Q: What is the target, and which two sequences do we start from?

A: The target is aspartate 1-decarboxylase from *Gynuella sunshinyii*, an enzyme that makes beta-alanine from aspartate. The binder is a 68-residue minibinder, with a loop at its start and helices after it.

Target: MLKAKLHQARVTHSMTDQEGACAIDGNLLDMAGLREYEQVHIYNLESGKRFITYVVRGEEGSNIISVNSADAHKTRVGDRIVICAYGYLKDKDLDGFKPRMLYLNTDNTVSHTSNSIPVKSS
Starting binder: MIEEEFTPEMQKEARKILAKEDELLAVVKEQEKNGESDPARIARLERKVERAFDKFQALVKEDDAANN

Co-folded model of the target and the binder:
Amino acid sequence: MLKAKLHQARVTHSMTDQEGACAIDGNLLDMAGLREYEQVHIYNLESGKRFITYVVRGEEGSNIISVNSADAHKTRVGDRIVICAYGYLKDKDLDGFKPRMLYLNTDNTVSHTSNSIPVKSS
Amino acid sequence: MIEEEFTPEMQKEARKILAKEDELLAVVKEQEKNGESDPARIARLERKVERAFDKFQALVKEDDAANN
């Protein structure tokens, strides 16, 4: 189940010679409810690439989103990405669960958040 | 780490996500500049972003299934 999603996130650093991790400002992780080493899916809307990695805690207040992977050469500073975290939830927890949606400014500060938007489905 | 390329259909939907995100950001900045607050307008734009992302994600799931 989707647990958290960061929209309008911009890559601040790209490190090609390191094992895969995504370093994210600790304040952003806290607001998204993510712990260090959680798995994330990254969709790079600029390059048309997607990959799975894990998060590490970056310096609080730094606004860092650093993509560190063997193929980071295809991820450029300034690329716009969506970061999705998924979690396993028990059936009981699903009734009250709301994913955390963060919408970021161009400097990766938080513009606003949303827990859920009611969607009519058939 | 293994990266995968978007399909052409995913690329098309990704451009739509970018456009909706740009629209949302522009409205947020406009409201901040003018000292205005219209949370219903922001919520409607968020729903547009989420619907665009849901379409994209459905294509991701289709692509994952085809590659099994």

Q: Where does the binder sit, and how firm is the evidence?

A: It lies mostly across target strands, where Lys5, His7, Tyr43, Arg50, Arg80 and Tyr103 offer positive charge, aromatic rings and hydrogen-bonding groups. The structures are computed models, and the binding outcomes are likewise estimates from predicted interfaces; nothing here has been measured.

Q: The first trial pairs V28I on helix 1 with Q57L on helix 2. Keep or toss, binding-wise?

A: Toss; binding is predicted to worsen, and the start remains the running best. Binder Gln57 hydrogen-bonds to the target's Tyr43 and Tyr86, while Leu57 only grazes Lys5. Val28 has slight contact with target Ser111 and His112, and Ile28 has none that lasts. Leucine's side chain cannot hydrogen-bond, which may be part of the cost.

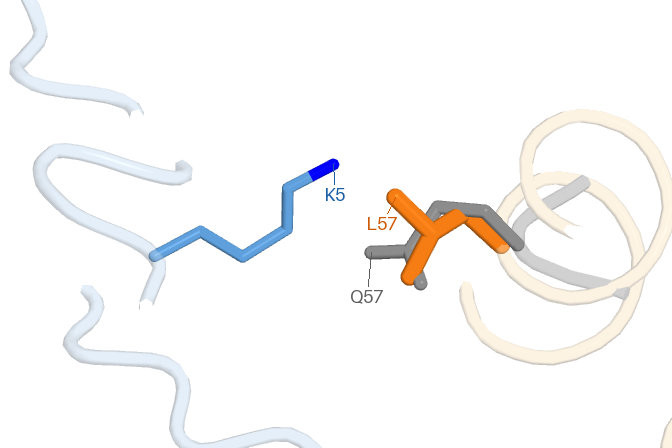
Close-up of Q57L near the target's Lys5, with the old side chain gray, the new one orange and the target's residue blue. Here and below, any dashes link polar atoms that lie close in one sampled model; the text goes by what most predictions agree on, which may be fewer bonds.

Q: Consider M1N in the loop, L18M on helix 1 and E50I on helix 2. Do they raise, lower or preserve binding to the target?

A: They raise it, by prediction, and all three swaps carry forward into the running best. Met18 keeps Leu18's packing on the target's Leu45 and Arg80, and its backbone now hydrogen-bonds to Arg80. Glu50 gives up a salt bridge with Lys5 and hydrogen bonds to His7 and Tyr103; Ile50 packs on Met101 instead. Asn1 loses Met1's packing on Phe51, Thr53 and Ser69. Perhaps the new nonpolar contact at Met101 repays the lost polar ones, but the trial cannot separate the three swaps.

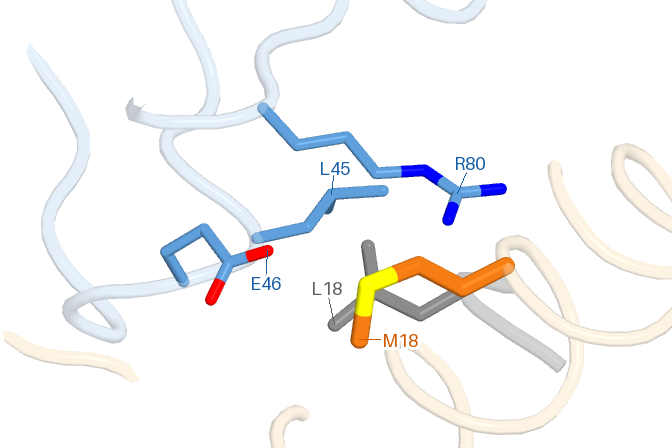
Close-up of L18M beside the target's Leu45, Glu46 and Arg80.

Q: Next come P39S and F53M, both on helix 2. Are they deleterious to binding of the target?

A: Yes, strongly deleterious by prediction, so the running best stands. Phe53 fills a pocket-like cluster of target residues: Lys5, His7, Tyr43, Val82 and Cys84. Pro39 has no steady contact with the target. With both swaps the model settles on no reliable placement, so new contacts cannot be read. Losing the aromatic ring at 53 is a plausible cause, not an isolated one.

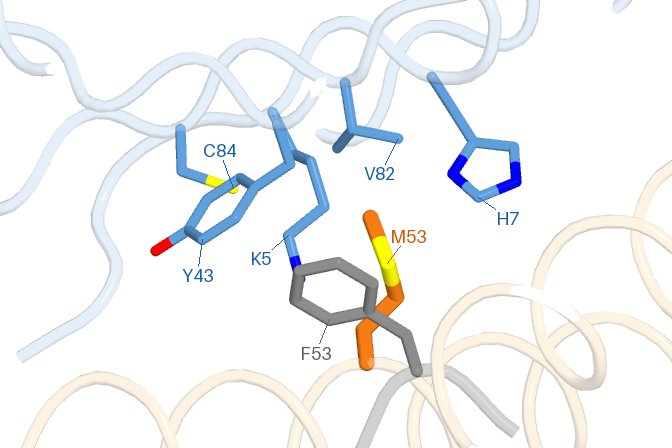
Close-up of F53M with the target's Lys5, His7, Tyr43, Val82 and Cys84.

Q: Does pairing E3V in the loop with E46K on helix 2 cost us anything in binding to the target?

A: Yes, a large loss of binding is predicted, and neither swap is kept. Glu3 packs on the target's Lys49 and Lys74 and forms a salt bridge with Lys49; Val3 keeps only the packing. Glu46 hydrogen-bonds to Tyr103, His112 and Ser114, whereas Lys46 merely brushes Ser111. The binder also shifts on the target. Both swaps remove a negative charge from a site rich in lysine and arginine, which likely hurts.

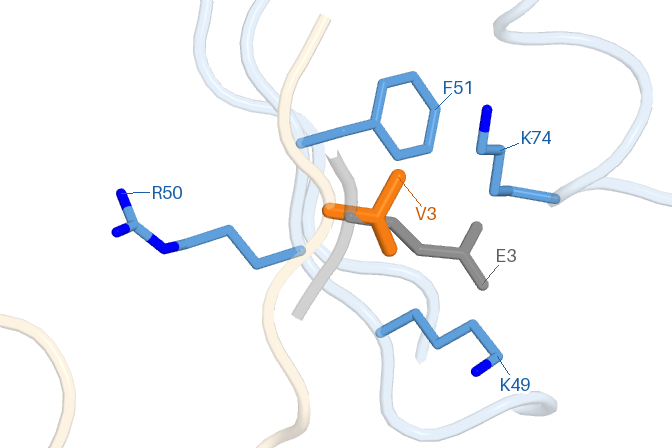
Close-up of E3V with the target's Lys49, Arg50, Phe51 and Lys74.

Q: Is binding lost with I2V and E5Y, both in the loop?

A: Yes, binding is expected to decline sharply, and the running best is unchanged. Yet Ile2 only grazes the target's Phe51 and Lys74, and Glu5 only grazes Gly48 and Lys49. The changed binder has no dependable modelled pose, so the contacts don't explain so large a drop.

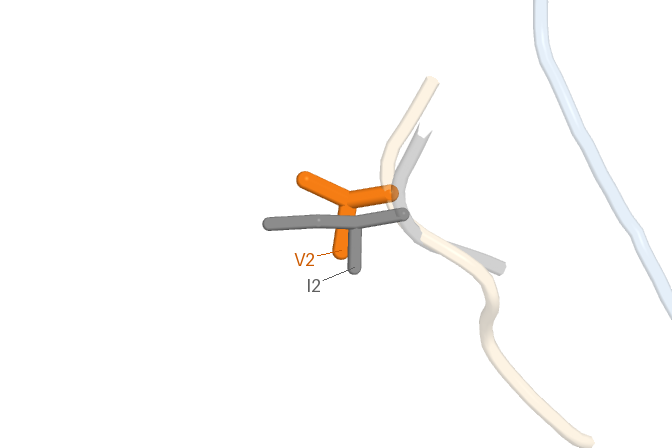
Close-up of I2V, with no target residue near enough to be drawn.

Q: What about E4H in the loop, M18E on helix 1 and Q57L on helix 2: keep or toss, binding-wise?

A: Toss; binding is predicted to worsen greatly. His4 keeps the backbone pairing with the target's Arg50 but loses Glu4's salt bridge to it. Glu18 still touches Leu45 and Arg80, but now sits close to the target's Glu46, a like charge. Leu57 packs on Tyr43 without Gln57's hydrogen bonds to Tyr43 and Tyr86. Poorer charge matching is a reasonable inference, though no single swap can be blamed.

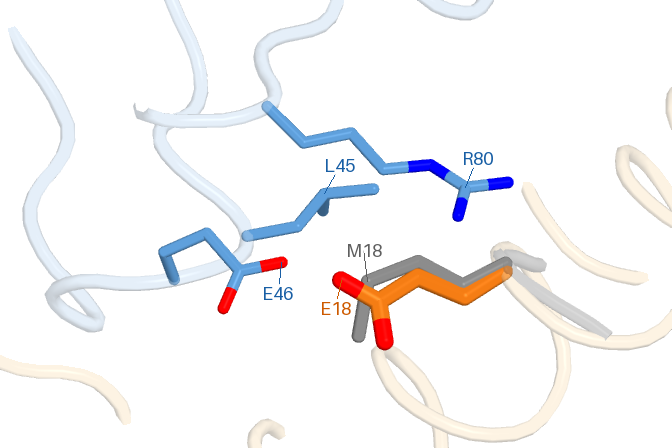
Close-up of M18E beside the target's Leu45, Glu46 and Arg80.

Q: Consider E5M in the loop with F56Y on helix 2. Do they raise, lower or preserve binding to the target?

A: They lower it, by a wide margin in the predictions, so both are dropped. Phe56 packs on the target's Tyr43, and Glu5 has only slight contact with Gly48 and Lys49. The model gives no trustworthy placement for the pair, and these modest contacts leave the size of the loss unexplained.

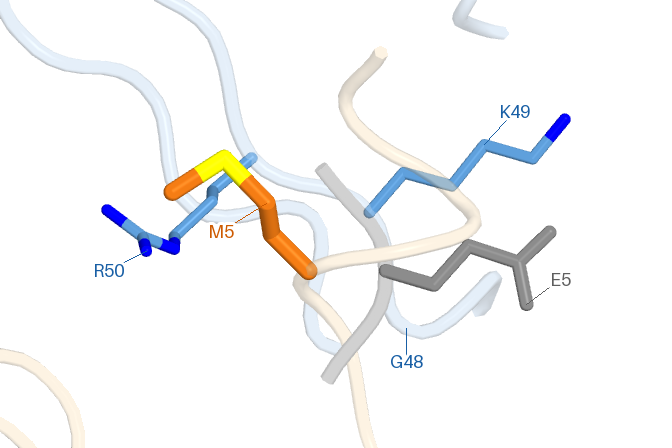
Close-up of E5M near the target's Gly48, Lys49 and Arg50.

Q: Are A14M on helix 1 and V49T on helix 2 deleterious to binding of the target?

A: Yes, markedly deleterious by prediction, and the running best holds. Met14 packs on the target's Leu45 just as Ala14 does. Val49 packs on His7 and Tyr103, but Thr49 only skims Lys5 and Tyr103. Elsewhere, binder Phe6 loses its packing on Asn44 and Leu45. Threonine is more polar than valine, which may suit this packed spot less well, but Met14's bulk could also matter.

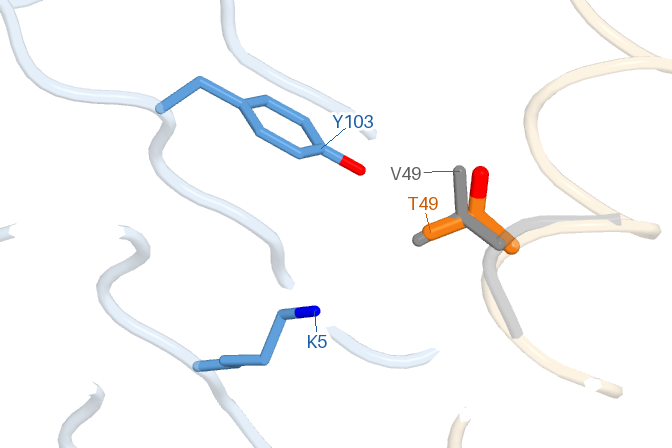
Close-up of V49T near the target's Lys5 and Tyr103.

Q: Do E4Q in the loop and R47D on helix 2 cost us anything in binding to the target?

A: Yes, some binding is predicted to be lost, so Glu4 and Arg47 stay. Gln4 keeps the backbone pairing and packing at the target's Arg50 and adds a side-chain hydrogen bond, but the salt bridge is gone. Residue 47 has no steady target contact before or after. The likeliest reason is that neutral glutamine cannot match glutamate's charge attraction to arginine.

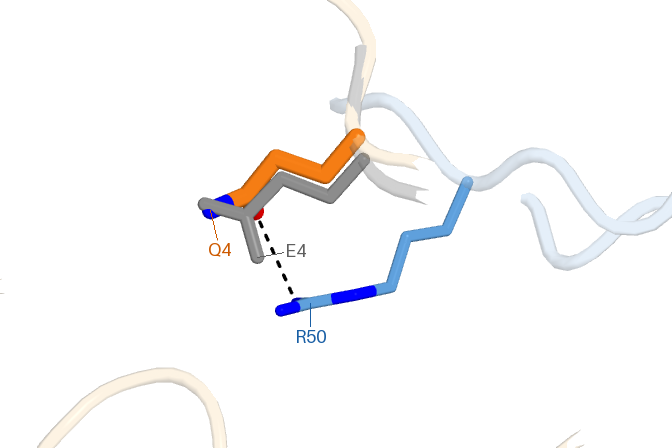
Close-up of E4Q at the target's Arg50.

Q: Is binding lost with M18E and L25V, both on helix 1?

A: Yes, a steep decline is predicted, and neither swap goes forward. Met18 packs on the target's Leu45 and Arg80, and Leu25 packs on Gln8. The altered binder has no pose the model can be trusted on. Glu18 would again bring negative charge towards target Glu46, a possible cause, while valine's smaller side chain may reach Gln8 less well.

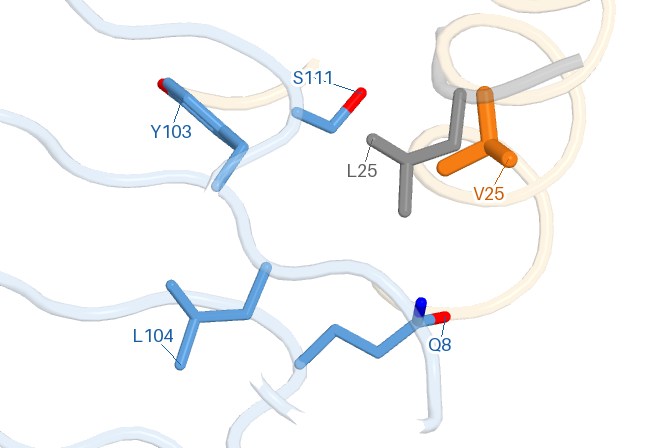
Close-up of L25V near the target's Gln8, Tyr103, Leu104 and Ser111.

Q: V28I returns, now with I2N in the loop. Keep or toss, binding-wise?

A: Keep; binding is predicted to improve, and both swaps join the running best. Ile2 only grazes the target's Phe51 and Lys74, while Asn2 hydrogen-bonds to Lys74 and to the backbone of Ile52. Ile28 now packs on His112, a contact it lacked when tried beside Q57L. A polar side chain plausibly suits position 2, but the two swaps share the credit.

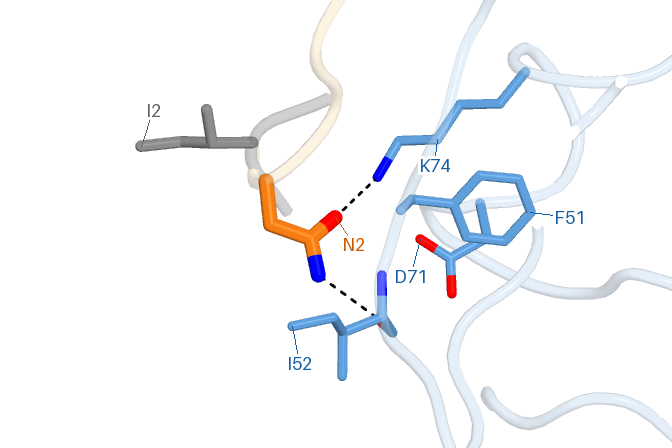
Close-up of I2N with the target's Phe51, Ile52, Asp71 and Lys74.

Q: Consider E3W in the loop, M10Q on helix 1 and E46N on helix 2. Do they raise, lower or preserve binding to the target?

A: They lower it, and by a lot, according to the predictions; all three are discarded. Glu3 packs on the target's Lys49 and Lys74, Met10 just reaches Arg50, and Glu46 hydrogen-bonds to Tyr103, His112 and Ser114. No reliable pose emerges for the new side chains. Two negative charges disappear from a positively charged site, which may contribute.

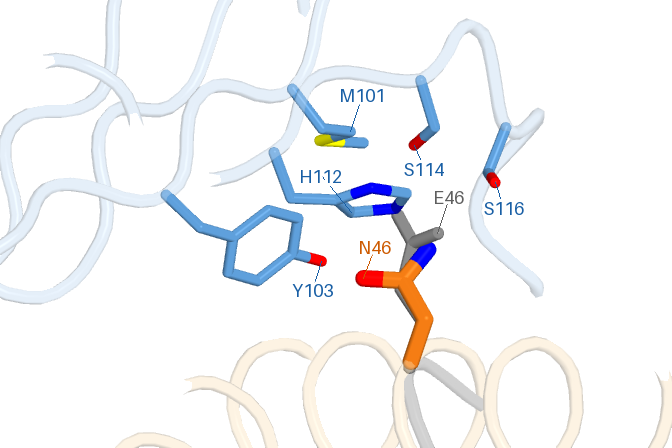
Close-up of E46N near the target's Met101, Tyr103, His112, Ser114 and Ser116.

Q: Are E4P and F6I in the loop, with I28T on helix 1, deleterious to binding of the target?

A: Yes, severely so by prediction, and the running best remains. Glu4 and Phe6 both pair backbone to backbone with the target, at Arg50 and Gly48, and both pairings vanish. Pro4 only brushes Lys49. Phe6 packs on a stretch from Tyr43 to Arg50, but Ile6 reaches only Ser47 and Gly48. Thr28 has just a light touch on Ser111 and His112, and the whole binder shifts. Proline lacks the backbone N–H that such pairing often uses, a likely part of the damage.

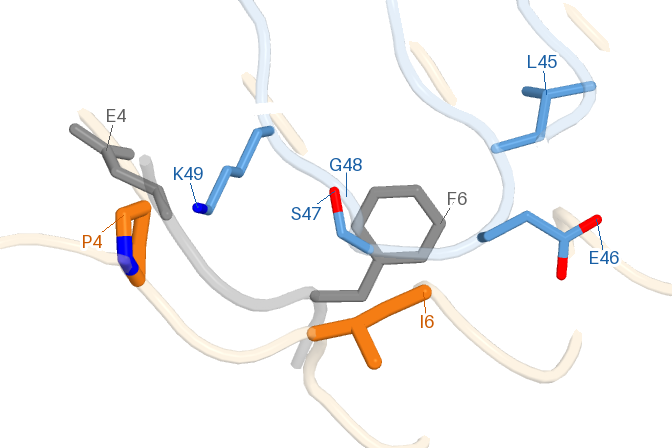
Close-up of F6I and E4P with the target's Leu45, Glu46, Ser47, Gly48 and Lys49.

Q: Do E5Q in the loop, I28G on helix 1 and F53D on helix 2 cost us anything in binding to the target?

A: Yes, a heavy loss of binding is predicted, so none is adopted. Asp53 gains a salt bridge with the target's Lys5 and a hydrogen bond to His7, but gives up Phe53's packing on Tyr43, Val82 and Cys84. Gln5 gains a hydrogen bond to the backbone of Gly48, Gly28 loses Ile28's packing on His112, and the pose moves. The new polar contacts seem not to repay the lost nonpolar packing.

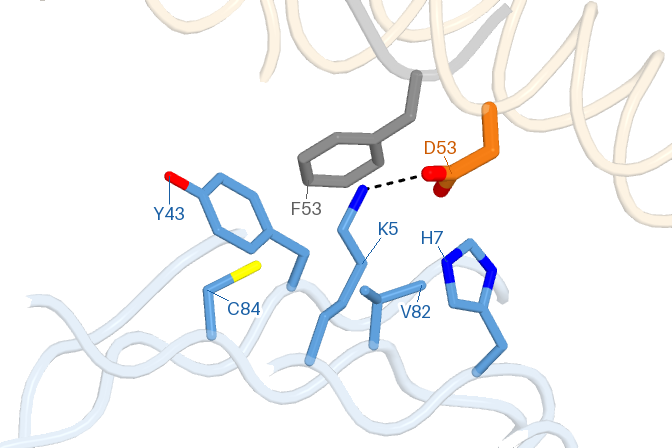
Close-up of F53D with the target's Lys5, His7, Tyr43, Val82 and Cys84.

Q: Is binding lost with M18Y and E21K on helix 1 and D63E on helix 2?

A: Yes, binding is expected to fall far, and the running best is untouched. Glu21 hydrogen-bonds to the target's His7 and forms a salt bridge with Arg80; Asp63 forms one with Arg50. The model offers no dependable pose for the replacements. Lys21 would put positive charge near Arg80, a probable penalty, though Tyr18 and Glu63 may add to it.

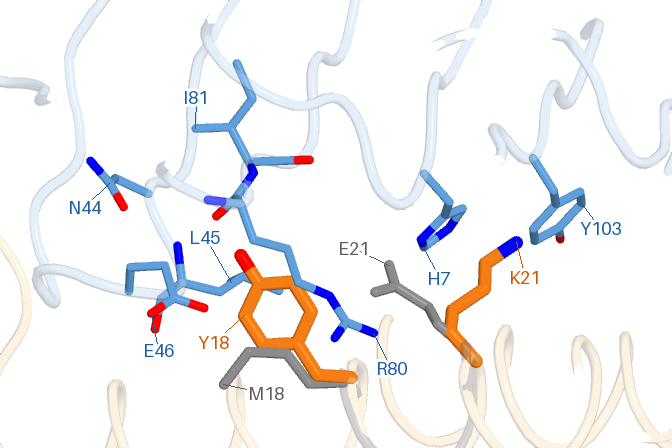
Close-up of E21K and M18Y near the target's His7, Asn44, Leu45, Glu46, Arg80, Ile81 and Tyr103.

Q: E21Y on helix 1 goes in with D54E and A58L on helix 2. Keep or toss, binding-wise?

A: Toss; binding is predicted to worsen, though less drastically. Tyr21 hydrogen-bonds to the backbones of the target's His7 and Leu104 and packs on Tyr103, but the salt bridge with Arg80 is gone. Glu54 packs on Pro118, where Asp54 had only loose contacts, and Leu58 loses Ala58's faint touch on Ser122. The missing charge pair at Arg80 may outweigh the gains.

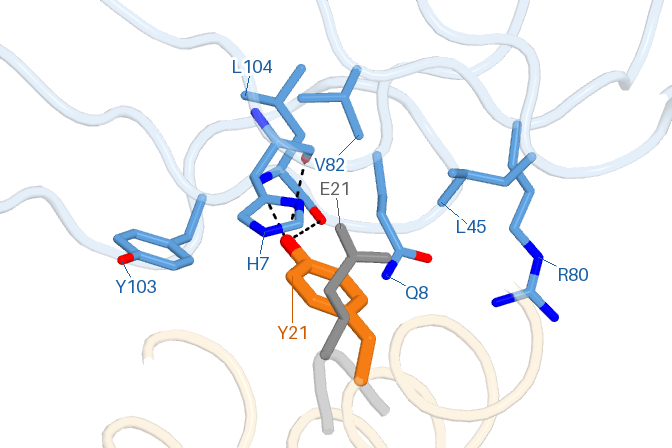
Close-up of E21Y with the target's His7, Gln8, Leu45, Arg80, Val82, Tyr103 and Leu104.

Q: Consider E3Q in the loop with D54M and A58H on helix 2. Do they raise, lower or preserve binding to the target?

A: They lower it, the predictions say, and the running best keeps its residues. Gln3 loses Glu3's packing on the target's Lys49 and Lys74 and only grazes Arg50. Met54 and His58 have no steady contact, where Asp54 and Ala58 had weak ones. Losing negative charge beside two lysines is a plausible reason.

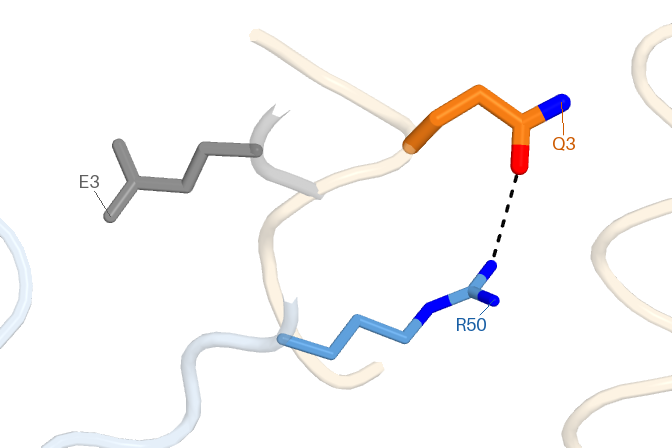
Close-up of E3Q near the target's Arg50.

Q: Which design is the overall best?

A: The one carrying M1N, I2N, L18M, V28I and E50I, predicted to bind far better than the start.

Best binder: NNEEEFTPEMQKEARKIMAKEDELLAVIKEQEKNGESDPARIARLERKVIRAFDKFQALVKEDDAANN

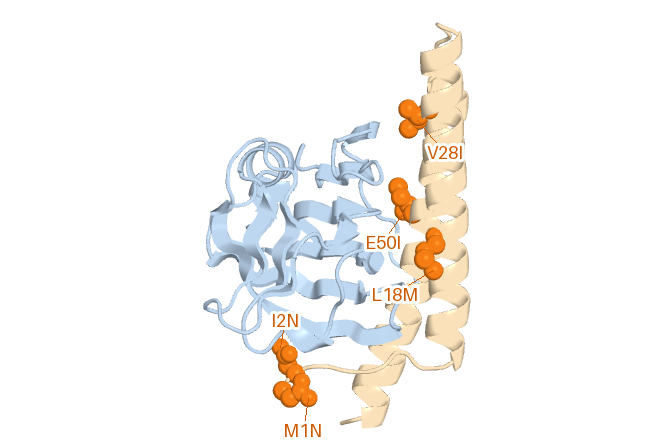
The whole final complex, with the target pale blue, the binder pale orange and the side chains that differ from the start shown as orange spheres.

Q: So what does this target want from a binder?

A: No swap was tested alone, so these are leanings. The predictions favor negative charge facing the target's lysines and arginines: Glu3 by Lys49 and Lys74, Glu4 and Asp63 at Arg50, Glu21 at Arg80. Every replacement tried at these positions falls in a losing trial, even D63E, which keeps the charge. Glu46 also looks worth keeping, for its hydrogen bonds to Tyr103, His112 and Ser114.

They favor nonpolar side chains at the packed positions: Phe6 along Tyr43 to Arg50, Phe53 in its cluster around Tyr43 and Val82, Val49 on His7 and Tyr103, and Met18 on Leu45 and Arg80. Ile28 can help at His112, but its contact depends on the company it keeps. Ile50 shows that a salt bridge can be given up within a winning combination.

Polar groups suit particular places: Asn2 at Ile52 and Lys74, and Gln57 at Tyr43 and Tyr86, where leucine twice appears in losing trials. What to avoid is proline at position 4, where the loop's backbone pairs with the target, negative charge at 18 near Glu46, and positive charge at 21 near Arg80. Position 5 is best left as glutamate, though its slight contacts don't tell us why.